Client: What surface does the binder cover on this target, a PIN family toxin component from Myxococcota?

The target sequence is MLVVLDTSVLVAAWRSRLGASFELIRLLRAGRFEIAVSVPLVVEYESALLRNMSPGQRPSHVTAFVDYLCRVAHKQDVFFLWRPVLNDPNDDMVVELAMASRASAIITHNLRDFVPAAGLGVRVLAPAQFLLHLQGR

The starting binder, a 78-residue miniprotein, is MELKKLDKKEFKELAKQLGGGSKYQGKKIEKQIEKVFKNKESISLETAIKELAEFFGISPKSVVRRLSWELEDYLKKQ

A model of the two together, with the target as the first chain:
Amino acid sequence: MLVVLDTSVLVAAWRSRLGASFELIRLLRAGRFEIAVSVPLVVEYESALLRNMSPGQRPSHVTAFVDYLCRVAHKQDVFFLWRPVLNDPNDDMVVELAMASRASAIITHNLRDFVPAAGLGVRVLAPAQFLLHLQGR
Amino acid sequence: MELKKLDKKEFKELAKQLGGGSKYQGKKIEKQIEKVFKNKESISLETAIKELAEFFGISPKSVVRRLSWELEDYLKKQ
């Protein structure tokens, strides 16, 4: 199953080992699902994680993690120009990626920000909802 | 052998690759281009990488890696 992870999922996983987002990263490493990325999304991932480091974390930990994501992900070129659909250009690029890669869903902690994506036929799930799906719900 | 230099158009094209289409090309990138090229027609590749890294909030090595990704994908599809 191929999905797109919104940046909020990575930030949550980076901040806490106790949530659904961290568990999803563990399952990604175990090969339980696949992700798609684009260059702009990976740039946003690195930028956001660098801004959200905890005191014991170093920039090299962020770059190593982002490099790992790039190594395992489906790398999608995004040439599609959308009219603005959402309030945040970073969210629009997530929707564009999901459509171009034919991903089954966008996974995000910010479901509210992606409500208009449902009108385009793109499923949007919270990390906990996706985790239940992977468990055969 | 001359060192590679970049003009404003080339710098903007690199910013497009890193930022994704028109969503990252607002007034902020144009202001950055004006600042970077103040009294200059071109800049070194090293300076361009540094400026892009600062603008996007990532490391200079990541700028190089992500730009190289576009080339690798192109070659793979040949």

Consultant: It mainly covers a target helix bearing Val39, Val42, Val43, Glu46 and Ser47, with Asp67 and Asp77 nearby. Structures and binding effects alike are computed from modelled interfaces, not measured. Each design makes swaps in the template, the best binder so far, and is compared with it.

Client: Are G57Y and S62N together bad news for binding?

Consultant: Yes, very bad news in the prediction. The binder's loop residue Gly57 only grazes target Ser47 and Leu50, while its Ser62, in helix 4, hydrogen-bonds to target Glu46. The variant has no reliable placement, and the swaps' effects cannot be separated here.

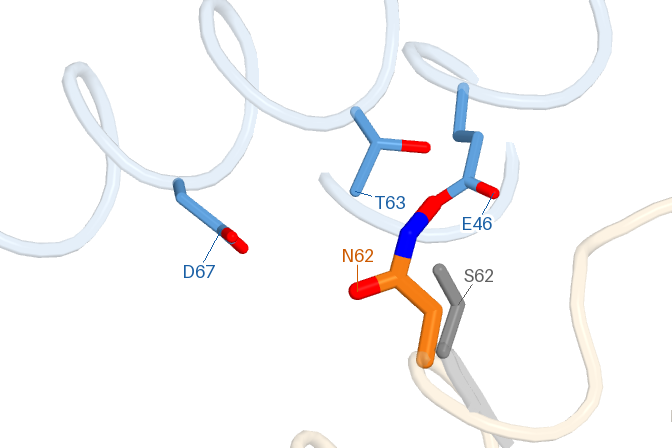
S62N near target Glu46, Thr63 and Asp67, with the old side chain gray, the new one orange and target residues blue. Here and below, any dashes link polar atoms that lie close in one sampled model; the text counts only contacts that most of the models share.

Client: Does the binder attach better after E70V?

Consultant: No, it is predicted to attach about as before. Valine keeps this helix 4 position against target Val39 and removes a negative charge near target Asp77, but the binder also shifts. The template stays.

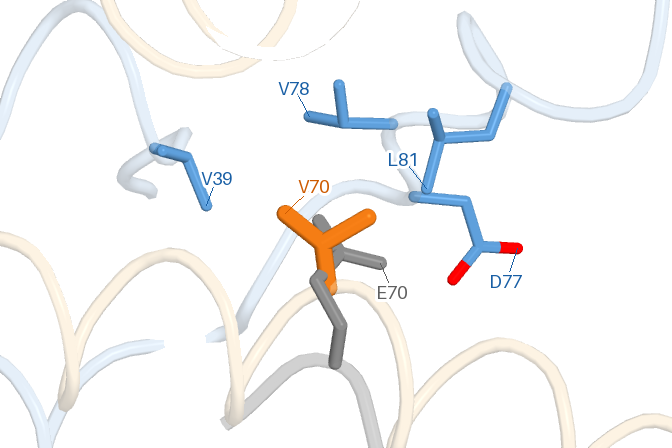
E70V beside target Val39 and Asp77.

Client: How does L18Q alter recognition of the target?

Consultant: Predicted recognition worsens sharply. The binder's Leu18, in helix 1, rests against target Val43. With glutamine, no dependable binding arrangement emerges, plausibly because a polar amide suits that greasy contact poorly.

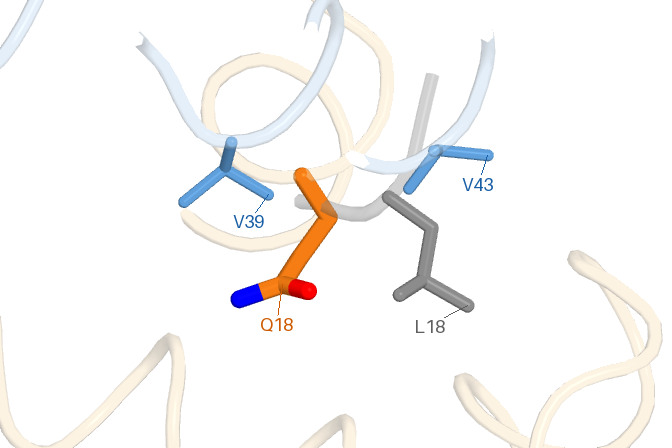
L18Q beside target Val39 and Val43.

Client: Does binding rise after Y24A, R65H and W69Y?

Consultant: No, predicted binding falls. The binder's loop residue Tyr24 has no lasting contact, but in helix 4 its Arg65 forms a salt bridge with target Asp67, and its Trp69 lies across target Val37, Ser38, Val39, Val42 and Lys75. The variant's placement is uncertain; losing the charge or the broad ring could each matter.

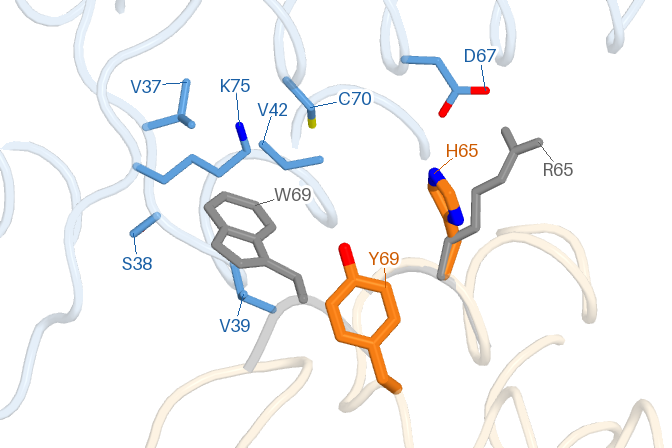
W69Y and R65H, overlaid on the template's pose, near target Val39, Val42, Asp67 and Lys75.

Client: What happens to binding with R66Y?

Consultant: It probably improves. The binder's Arg66, in helix 4, touches target Val43 and forms salt bridges with Glu46 and Asp67. Tyrosine gives those bridges up, but lies against both Val42 and Val43 and hydrogen-bonds to Glu46. A ring with a polar tip seems to suit valines bordered by an acid. This becomes the template.

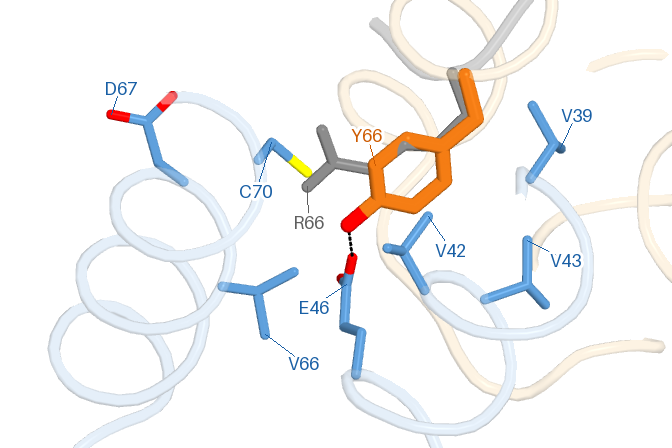
R66Y among target Val42, Val43, Glu46 and Asp67.

Client: Are S59H, R65L and E70Y bad news?

Consultant: No, the prediction is neither good nor bad. The binder's loop position 59 keeps its backbone hydrogen bond to target Glu46. Its Leu65 merely brushes target Asp67, its Tyr70 loses the contact with target Val39, and its Asp73 now touches target Asp77. The Arg65 salt bridge looks dispensable in this combination. The template stays.

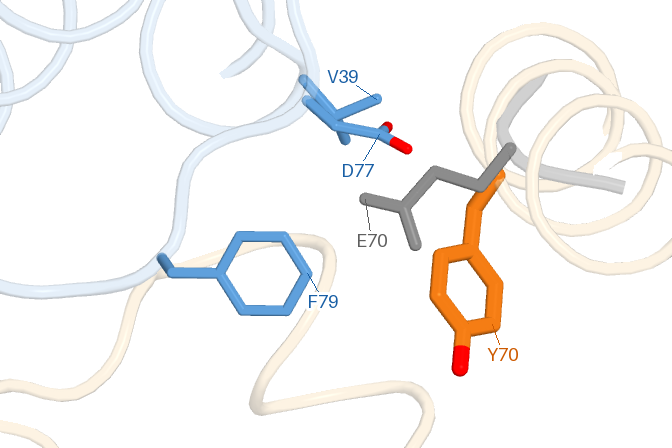
E70Y near target Val39, Asp77 and Phe79.

Client: Does the binder attach better with G57Y alone?

Consultant: No, about as before, by prediction. Tyrosine reaches target Leu50 and Arg51, but the added contact earns no clear gain and is not kept. Its tolerance here points to S62N as the likelier trouble in the earlier pair.

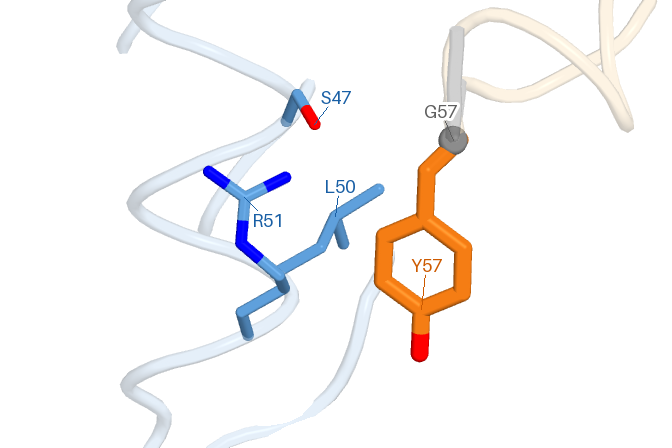
G57Y beside target Ser47, Leu50 and Arg51.

Client: How do Y66T and K77Q alter recognition?

Consultant: Modelled recognition becomes much worse. The binder's Thr66 touches target Val39 instead of Val42, Val43 and Glu46, and its Gln77, in helix 4, loses lysine's salt bridge to target Asp77. The binder's Arg65 now meets target Glu46 and Cys70, evidently without compensating. Losing the ring is a plausible cause, though it is not isolated.

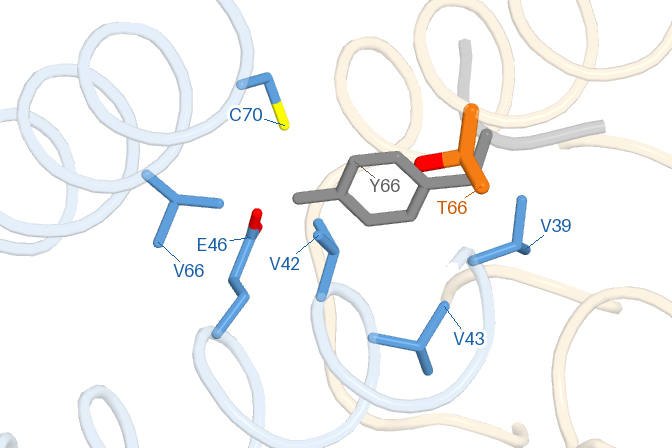
Y66T near target Val39, Val42, Val43 and Glu46.

Client: Does binding rise after F56D, S59N and R65K?

Consultant: No, it is predicted to fall steeply, with no trustworthy placement. The binder's Phe56, in helix 3, covers target Val43, and its backbone hydrogen-bonds to target Ser47. Aspartate would put a charge against that valine, close to Glu46. Binder positions 59 and 65 have tolerated other swaps, so F56D is the main suspect.

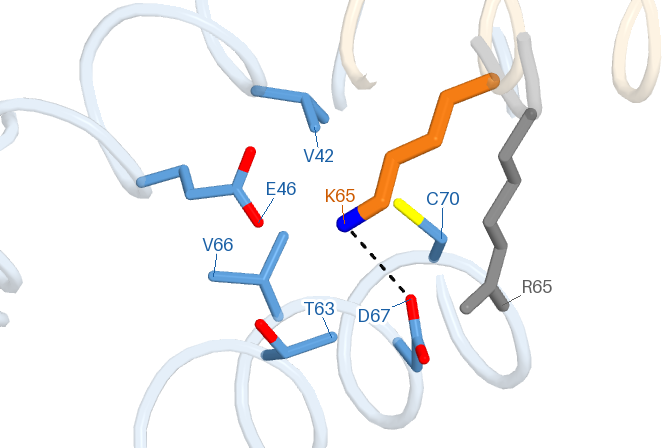
R65K near target Glu46, Asp67 and Cys70.

Client: What happens to binding with S62Y and W69I?

Consultant: It probably deteriorates badly, and the model cannot place the binder with any assurance. Tyrosine may be too bulky where the binder's Ser62 meets target Glu46, and isoleucine too small to replace tryptophan across target Val37, Val39 and Val42. Either could be responsible.

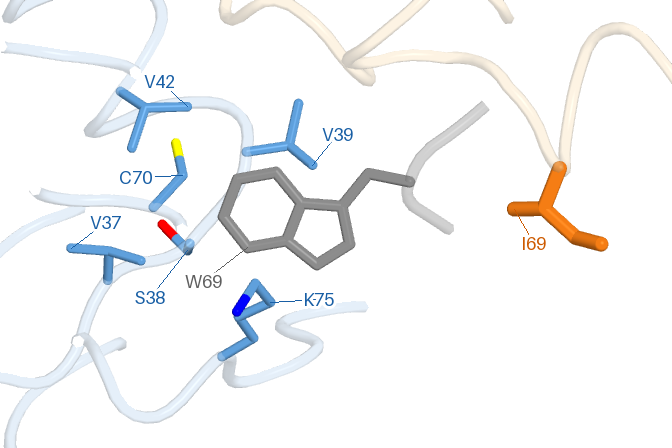
W69I, overlaid on the template's pose, near target Val37, Val39, Val42 and Lys75.

Client: Is S22K bad news?

Consultant: No, it is predicted to be neutral. The binder's loop residue Ser22 touches target Pro89, while lysine finds no regular partner. That contact appears to count for little, and the template stays.

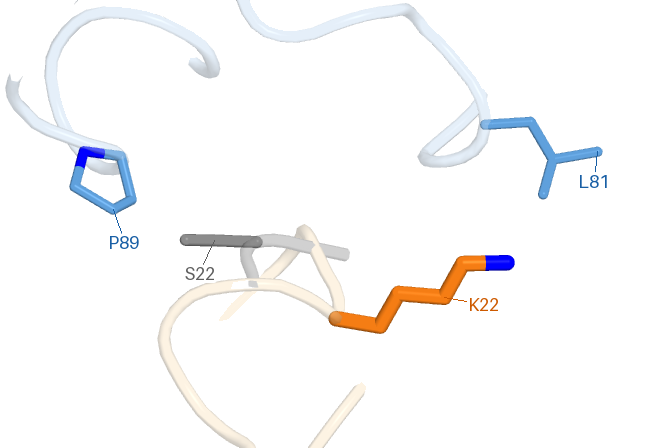
S22K near target Leu81 and Pro89.

Client: Does the binder attach better after S59T, E70D and D73A?

Consultant: Yes, it is predicted to attach better. The binder's Thr59 keeps the backbone bond to target Glu46. Its Ala73, in helix 4, removes an acid near target Asp77, which may ease repulsion. Yet its Asp70 leaves target Val39 and sits near that same Asp77, so the contacts explain the gain only partly. All three swaps enter the template.

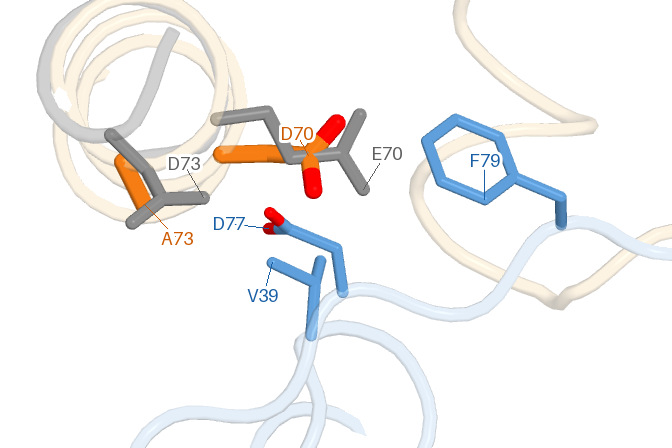
E70D and D73A near target Val39, Asp77 and Phe79.

Client: How do F56R and A73T alter recognition?

Consultant: Predicted recognition worsens. The binder's Arg56 preserves the contact with target Val43 and the backbone bond to Ser47, and its Thr73, like alanine, makes no lasting contact. The contacts don't explain the drop, though a charged side chain may cover valine less well than phenylalanine does.

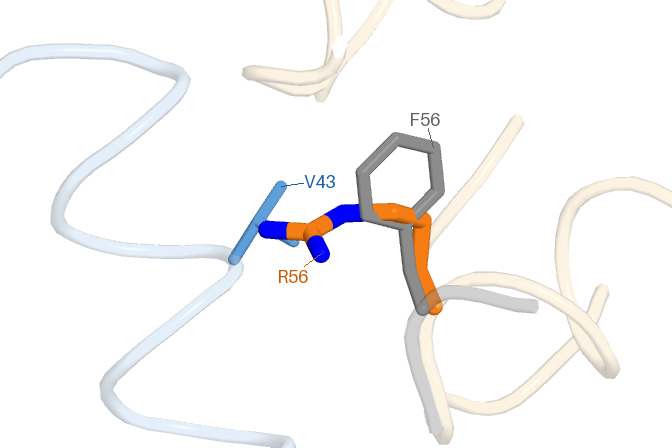
F56R beside target Val43.

Client: Does binding rise after S62E, A73P and Y74F?

Consultant: No, computed binding falls sharply, and no credible arrangement emerges. The binder's Ala73 and Tyr74 have no consistent target partners, but proline could disrupt their helix. Glutamate at binder position 62 would also face target Glu46, replacing a hydrogen bond with likely repulsion.

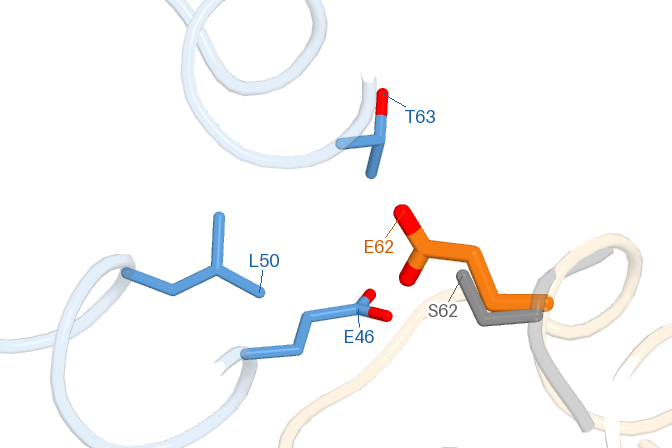
S62E, overlaid on the template's pose, near target Glu46, Leu50 and Thr63.

Client: What happens to binding with G57Y and K77A?

Consultant: It probably stays level. The binder's Tyr57 again reaches target Leu50 and Arg51. Its Lys77 has no persistent contact in this template, so alanine has little to lose. Neither swap is kept.

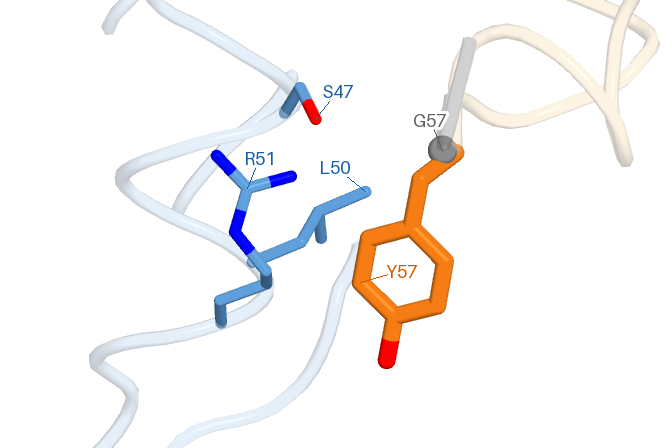
G57Y near target Ser47, Leu50 and Arg51.

Client: Are L18P, A73N and K77A bad news?

Consultant: Yes, very bad news in the model, which finds no convincing placement. Binder positions 73 and 77 have no firm contacts to lose. Proline, however, removes the leucine against target Val43 and may distort helix 1, making L18P the likeliest cause.

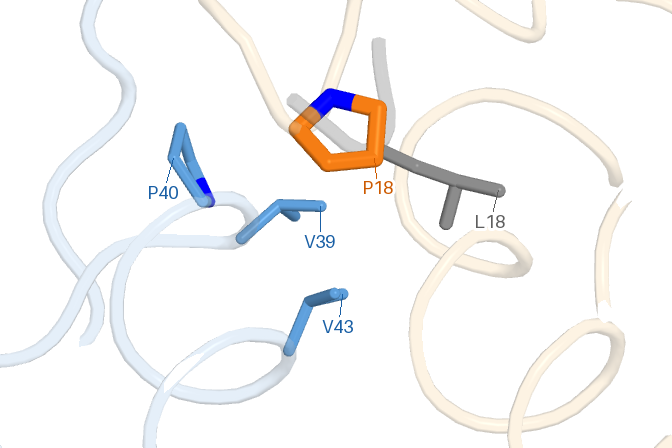
L18P near target Val39, Pro40 and Val43.

Client: Does the binder attach better after G57Y and D70L?

Consultant: Yes, it is expected to attach better. The binder's Tyr57 lies against target Leu50 and Arg51, while its Leu70 trades a charge near target Asp77 for a hydrophobic contact with Val39. A contact between binder Tyr24 and target Pro89 disappears. G57Y has been neutral before, which suggests leucine or the pairing matters; since E70V was also neutral, simply removing the acid may not suffice. Both swaps enter the template.

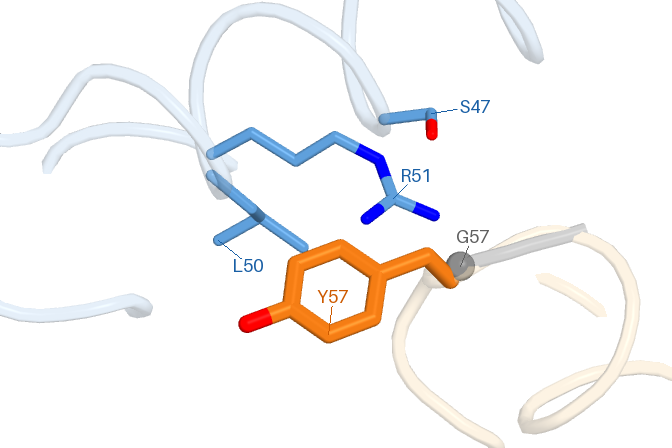
G57Y alongside target Ser47, Leu50 and Arg51.

Client: How do Q17I, Q32L and T59S alter recognition?

Consultant: Predicted recognition worsens. In the binder's helix 1, Gln17 skims target Val39 and Pro40, whereas isoleucine meets target Leu81. Binder position 32, in helix 2, has no steady partner either way, and Ser59 keeps the backbone bond to target Glu46. These contacts give no clear reason for the loss, and the template stays.

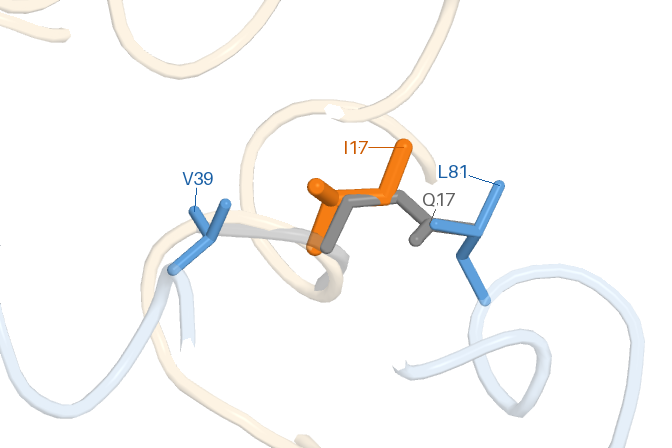
Q17I near target Val39 and Leu81.

Client: Which design is best overall?

Consultant: The one carrying G57Y, S59T, R66Y, E70L and D73A. It is predicted to bind far better than the start, with a confidently modelled interface.

Its sequence is MELKKLDKKEFKELAKQLGGGSKYQGKKIEKQIEKVFKNKESISLETAIKELAEFFYITPKSVVRYLSWLLEAYLKKQ

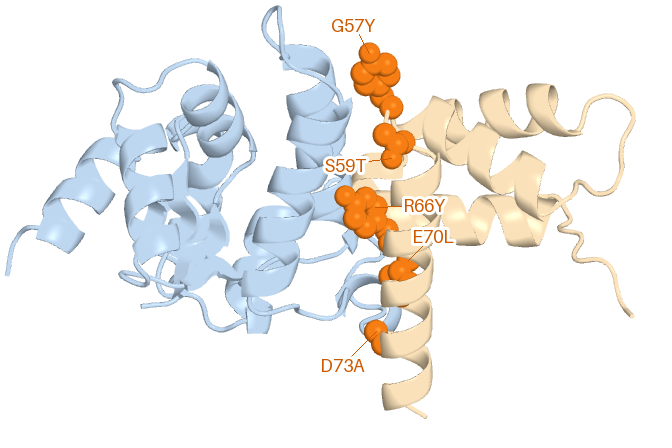
The final complex, with the target pale blue, the binder pale orange and side chains that differ from the start as orange spheres.

Client: So what does this target want from a binder?

Consultant: The predictions favor hydrophobic cover for its valines. Binder Leu18, Phe56 and Ile58 gather around target Val43, Trp69 spans the patch around Val39 and Val42, and Leu70 adds to the cover on Val39. The clearest single gain is tyrosine at binder position 66, which covers valines while hydrogen-bonding to target Glu46. That acid also takes hydrogen bonds from the binder's small Ser62 and the backbone of Thr59. At the edges, the favored design has Tyr57 against target Leu50 and Arg51, and uncharged Ala73 by target Asp77, though neither is shown to help alone.

The predictions argue against glutamine or proline at binder position 18. From combined swaps, and so less certainly, they also discourage charge at 56, larger residues at 62, smaller ones at 66 or 69, and proline in helix 4. The starting salt bridges appear less important than well-fitted hydrophobic contacts with hydrogen bonds to target Glu46.